Q: What chemical problem does a binder face on this pentapeptide repeat-containing protein from Cyanophyceae?

A: The site is made of loops rich in glycine, serine and aspartate, with some arginines and little hydrophobic bulk. A binder has to fit against small residues and exposed backbone while accommodating both signs of charge.

Q: Here is the target: MEAKEFLKRYASGARNFSGIELSGASLFNTKLSFINLSFADLSGADLRGGDLFGADLQSTNFRDANLAGVNLSRANLRGAKLYGADLRGANLRNARFVGIFYDPSTQFPDGFCPPAPPA

And here is the starting nanobody: QVQLQESGGGLVQPGGSLRLSCAASGDISSILKIGWYRQSPGKQRELVATINRFGSTFHVYSVKGRFTISRENAKNAWYLQMNSLKPEDTGVYYCHASLLRGRESWGQGTQVTVSS

Modelled complex:
Amino acid sequence: MEAKEFLKRYASGARNFSGIELSGASLFNTKLSFINLSFADLSGADLRGGDLFGADLQSTNFRDANLAGVNLSRANLRGAKLYGADLRGANLRNARFVGIFYDPSTQFPDGFCPPAPPA
Amino acid sequence: QVQLQESGGGLVQPGGSLRLSCAASGDISSILKIGWYRQSPGKQRELVATINRFGSTFHVYSVKGRFTISRENAKNAWYLQMNSLKPEDTGVYYCHASLLRGRESWGQGTQVTVSS
């Protein structure tokens, strides 16, 4: 689904986008509070300055995505793939990030201590 | 479809410098990240540095402060500036592209030899 159609669906009240394919999508400054993007592919997506407050991002693929300045407060990031992702300035207050995957190129907000990788 | 062509390798003395170039053709808009990898004789190919479509860079610890990855969008080209070269930097250097939908492309490699 193209980003334009996705945003139109969200604006019309749709919230369940589990498994959606949005690789490389331009979603910067978008308001997506309480969205279900669990298992979605957002690899390489531009989400800078977006709002994902309370979003379900379980097992979402954010490889090489730009999440700088994103509001992730209360988001469920359990099992999210963050390899190479940029989260500088993101708001992670009360977010759940047990079992996130990351590598040395992942950029976390200042003062954030990522959990140990899953066993 | 993305094609990658490396250039700029050669023989250099310890402490010297080289600049590797990677030129891309084809579907450039599909490129999420460009990386430089190297392979020493008898060893596995290893990551050296990356730059993503947003300009964010990463360098492995062994080259940090000596190597700099960069891009020139007008030429669809990426560079690896290698300064303060050491014999342990000897190997074949490959340009790699991570593409949309999990696809990838590799260049043919360029030889870098650091010896007195």

How do they meet?

A: All structures and binding changes here are computed predictions, unconfirmed by measurement. Numbering is sequential along each chain, with no antibody scheme. In the binder's CDR1, L32 rests on target S43 and G44, and K33 forms a salt bridge with D64. In CDR2, R53 hydrogen-bonds to the target backbone at G24 and G44, F54 covers G44, D46 and N66, S56 hydrogen-bonds to Q107, and F58 lies against P104 and S105. In CDR3, L100 meets target S23.

Q: Do R53I and F54Y together make this a weaker binder?

A: Yes, far weaker by prediction, so the start remains the working design. The variant has no reliable placement on the target. Isoleucine cannot donate arginine's side-chain hydrogen bonds, and tyrosine adds a hydroxyl to the ring that sat on target G44, D46 and N66. Either could be responsible.

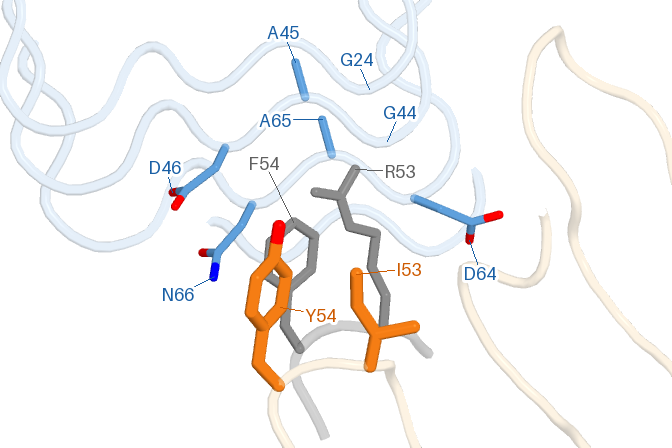
R53I and F54Y near target G24, G44, D46 and N66, with old side chains in gray, new ones in orange and target residues in blue. Each close-up shows one of several predicted models, with close polar atoms joined by dashes; the text goes by what most predictions agree on, which may be fewer bonds.

Q: Would swapping the working design for the L32I and S56Y variant improve it?

A: Yes, a predicted improvement, and this becomes the working design. I32 keeps target S43 and G44 and also reaches D64. Y56 gives up the hydrogen bond to Q107 and only grazes it. Elsewhere, binder R101 gains a backbone hydrogen bond with target S23. Isoleucine's branching may fit better, but this step cannot separate the substitutions.

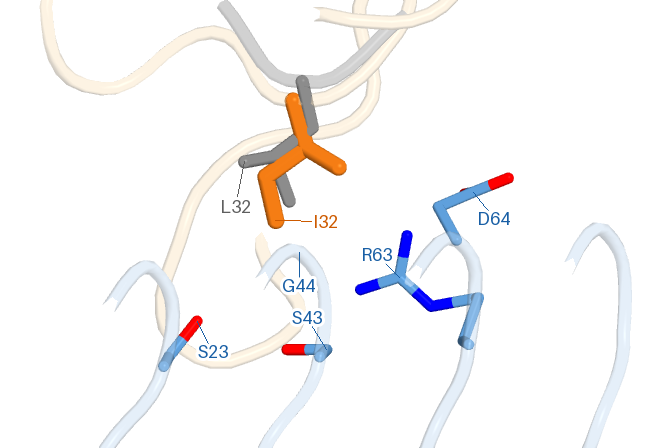
L32I beside target S43, G44 and D64.

Q: Does R53K do anything to binding at all?

A: Yes, it greatly weakens predicted binding. Lysine still lies against target G44 and bonds to its backbone, but the bond to G24 is lost, and a new one from binder Y56 to target Q107 does not compensate. Since the charge is unchanged, what probably matters is arginine's broad guanidinium group, which can bridge separate stretches of backbone.

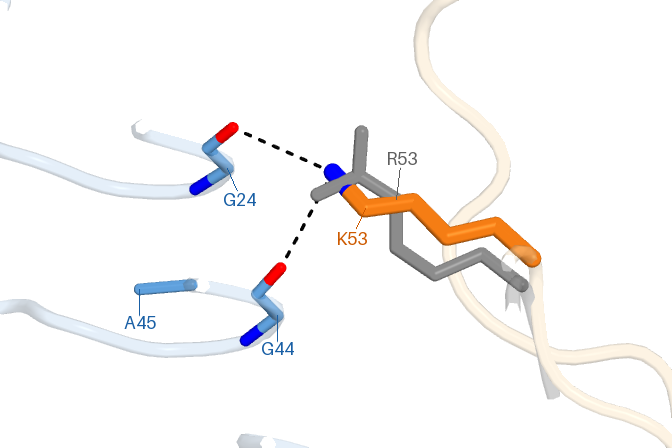
R53K beside target G24, G44 and A45.

Q: Were the binder to carry Y56W, how would it fare?

A: Likely worse than the working design. Tyrosine only brushes target Q107, whereas tryptophan settles against D86. A large ring may shield that carboxylate from water at a cost, but the contacts alone do not explain the decline.

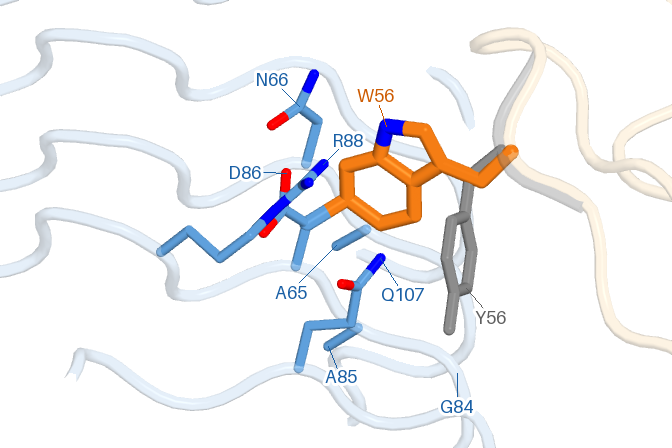
Y56W near target D86, R88 and Q107.

Q: L100R with R101T in CDR3: keep or toss?

A: Toss; predicted binding worsens sharply, with no dependable bound arrangement. In the working design, L100 rests on target S23, while R101 forms a salt bridge with E21 besides its backbone bond to S23. Threonine cannot replace that charge, and an arginine one position earlier apparently does not rescue it, though either substitution could do the damage.

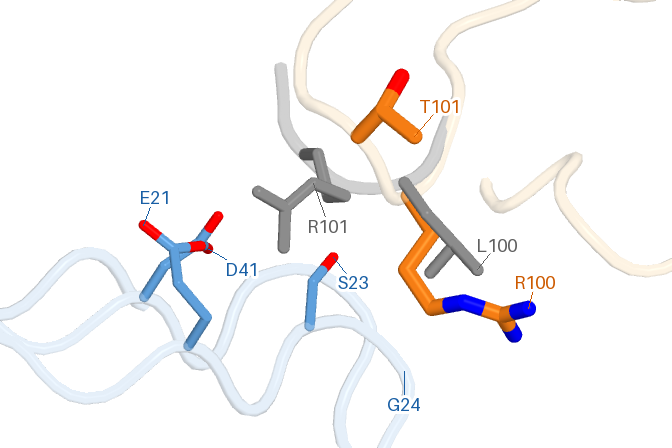
L100R and R101T, overlaid on the earlier design's pose, near target E21 and S23.

Q: Might F54Q with L100M weaken the binder?

A: Yes, it is predicted to be much weaker, and its position on the target becomes uncertain. Glutamine replaces the flat ring over target G44, D46 and N66 with a flexible polar chain, and methionine replaces the branched leucine at S23. Losing the ring seems the larger disturbance, but that is an inference.

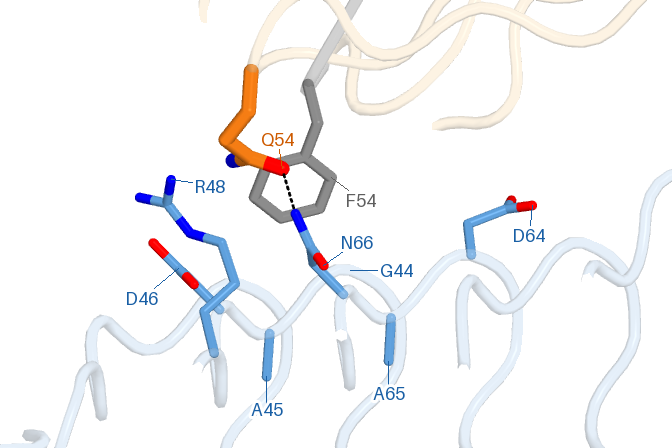
F54Q near target G44, D46 and N66.

Q: Would R53F with Y56V be an improvement?

A: No, a large predicted setback, with no trustworthy placement. Phenylalanine's side chain offers no hydrogen bonds to target G24 and G44, which fits the lysine result. Valine shortens a side chain that hardly reached Q107, and its share is unknown.

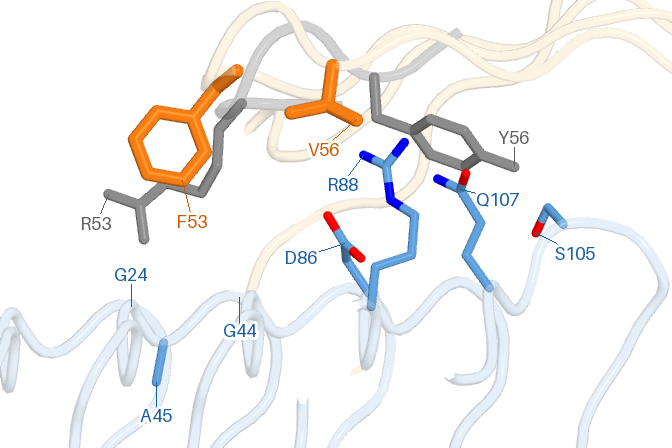
R53F and Y56V with target G24, G44, D86 and Q107.

Q: Does N52T, also in CDR2, affect binding?

A: Yes, it severely weakens modelled binding and leaves no clear docking arrangement. N52 only skims target D64, so direct contact does not explain this. Asparagine may help shape the loop carrying binder R53 and F54 in a way that branched threonine cannot.

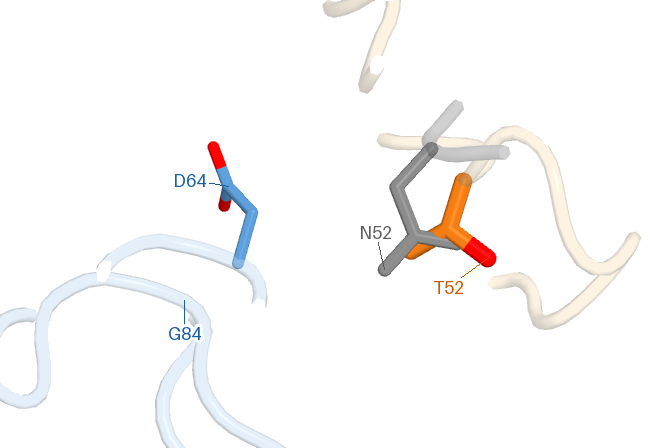
N52T near target D64 and G84.

Q: How would the binder fare with I32Y?

A: Likely far worse, with no settled position on the target. Isoleucine fits against target S43, G44 and D64, and leucine is also accommodated here in the starting design. Tyrosine's long, rigid ring probably needs more room than this spot offers.

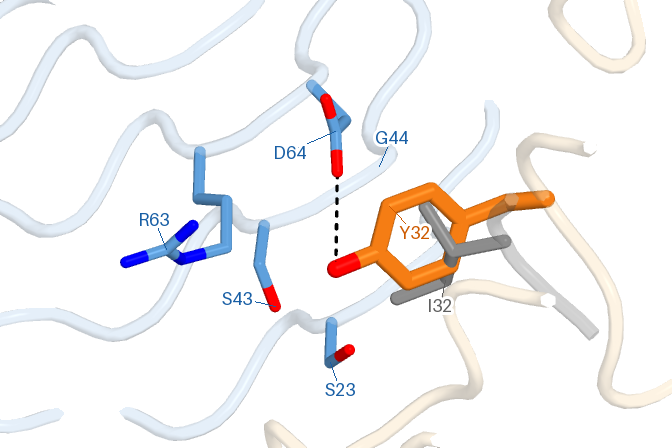
I32Y beside target S43, G44 and D64.

Q: F58M: keep or toss?

A: Toss; computed binding is much worse, and the variant cannot be placed with confidence. F58 lies on target P104 and S105. Aromatic faces stack well against proline rings, and methionine, though hydrophobic, presumably lacks the flat surface needed.

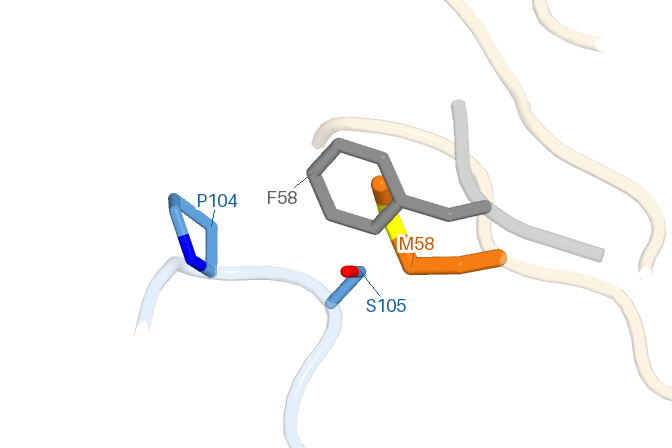
F58M beside target P104 and S105.

Q: Do K33P and F54Y make a weaker binder?

A: Yes, far weaker in the prediction, with no convincing complex. Proline removes the salt bridge to target D64 and may distort CDR1. Tyrosine again alters the ring over G44, D46 and N66, but again has a partner substitution, so its own effect is unresolved.

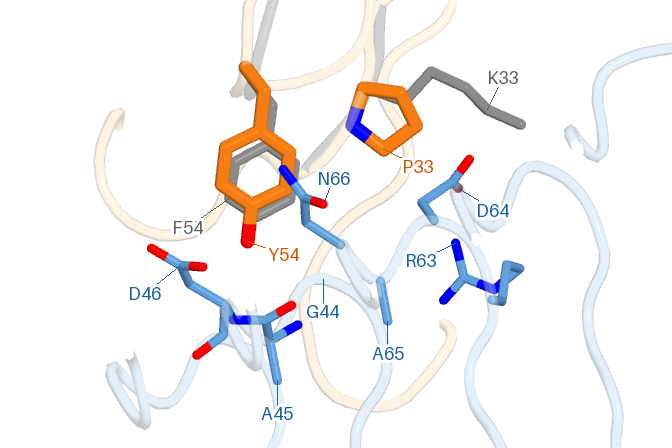
K33P and F54Y, overlaid on the earlier design's pose, near target G44, D46, D64 and N66.

Q: Would switching to I32L with R101P help?

A: No, a major predicted setback, and the binding geometry is uncertain. I32 touches target S43, G44 and D64, while leucine in the starting design misses D64 but still docks. Suspicion therefore leans toward proline, which cannot pair with target E21 and constrains the backbone that bonds to S23, although this step does not isolate it.

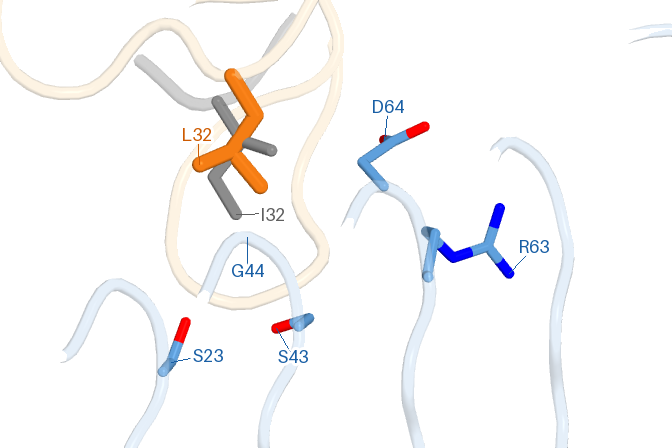
I32L near target S43, G44 and D64.

Q: Does F54I alone do anything?

A: Yes, it strongly weakens predicted binding, leaving no reliable fit. Hydrophobicity alone seems insufficient over target G44, D46 and N66. Glycine exposes a flat stretch of backbone, which probably suits a ring better than a branched chain.

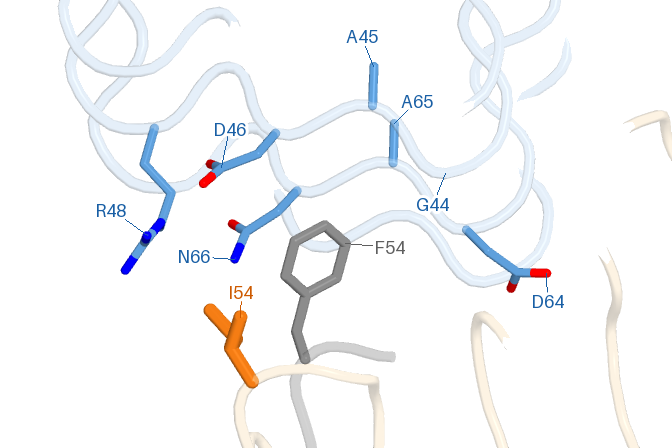
F54I beside target G44, D46 and N66.

Q: Were the binder to carry S98R in CDR3, how would it compare?

A: Likely better, and it becomes the working design. Serine has no lasting target contact, whereas arginine lies against target R63. That brings like charges together, but guanidinium groups can stack, and the neighboring target D64 may soften the repulsion.

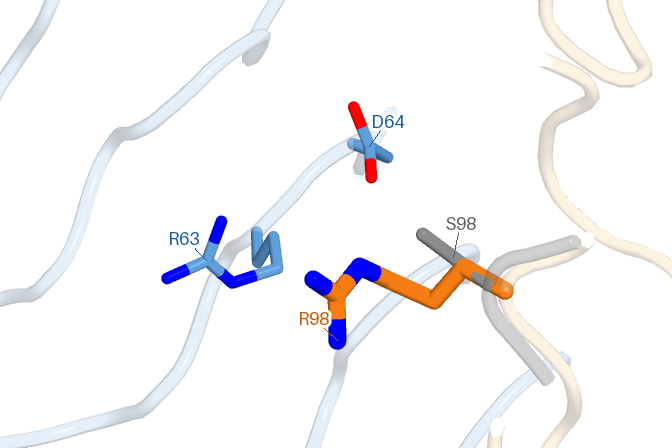
S98R near target R63 and D64.

Q: I28V: keep or toss?

A: Either; predicted binding is about the same, so the working design retains I28. Neither side chain at this CDR1 position steadily touches the target, which may be why trimming a carbon matters little.

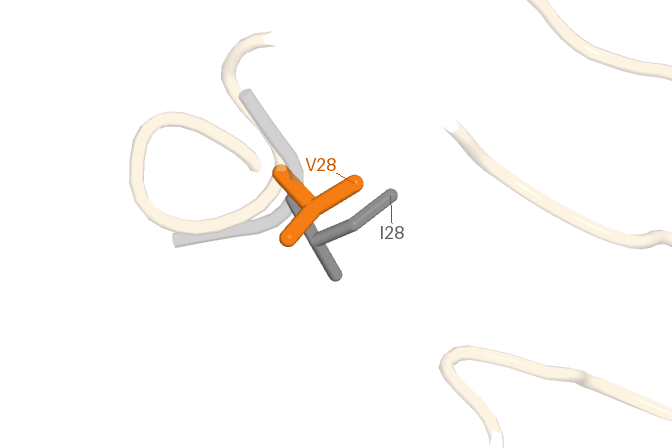
I28V, with no target residue near enough to be drawn.

Q: Do Y56L and E104Y weaken the binder?

A: Not weaker; predicted to be stronger, in fact, and both join the working design. L56 nestles against target D86 and Q107, where tyrosine only grazed Q107. Binder position 104, in CDR3, makes no steady target contact before or after, but binder R98 gains a salt bridge with target D64. Removing the glutamate might free R98 for that pairing, though neither substitution can take the credit alone.

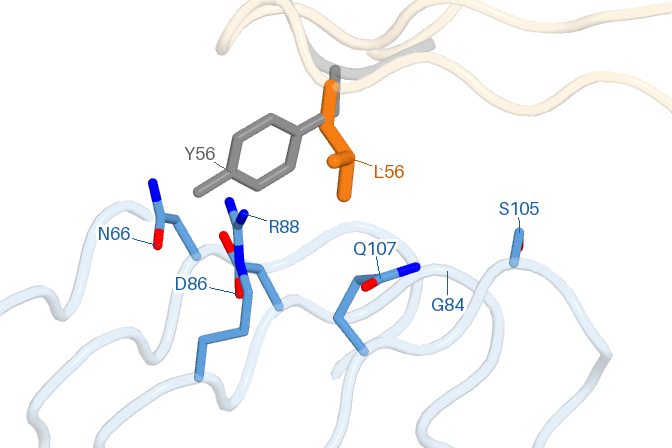
Y56L near target D86, R88 and Q107.

Q: Which design comes out best overall?

A: That one, carrying L32I, S56L, S98R and E104Y relative to the start. It is predicted to bind far better than the starting nanobody, with moderate confidence in the modelled interface. Its sequence is: QVQLQESGGGLVQPGGSLRLSCAASGDISSIIKIGWYRQSPGKQRELVATINRFGLTFHVYSVKGRFTISRENAKNAWYLQMNSLKPEDTGVYYCHARLLRGRYSWGQGTQVTVSS

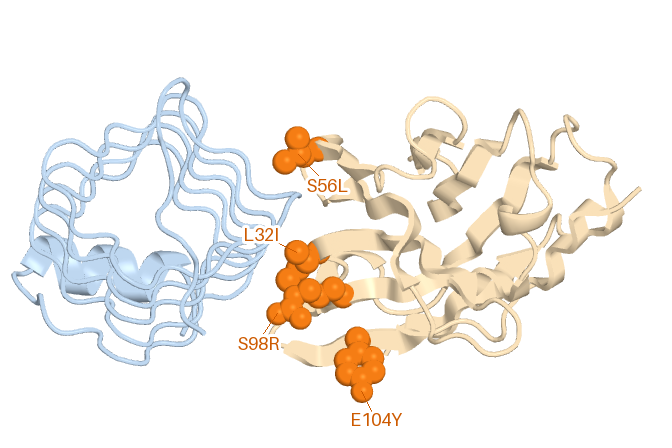
The whole final complex, with the target in pale blue, the binder in pale orange and side chains that differ from the start as orange spheres.

Q: What does this target want from a binder?

A: The predictions favor a CDR2 with arginine at 53 to bridge the backbone of target G24 and G44, phenylalanine at 54 over G44, D46 and N66, and phenylalanine at 58 on P104 and S105. They also favor keeping binder N52, despite its slight contact.

Around that core, they favor a compact aliphatic residue at binder 32 against target G44, and positive side chains at 33 and 98 paired with target D64, even with R63 close by. Leucine at 56 does well together with tyrosine at 104. Binder L100 and R101 hold target S23 and seem worth keeping, though the evidence there, as for K33, comes only from paired substitutions.

They disfavor large rings such as tyrosine at 32 or tryptophan at 56, and the variants with proline at 33 or 101. Above all, they warn against assuming that the same charge at 53, or mere hydrophobicity at 54 or 58, will do, because side-chain shape appears to matter on this surface.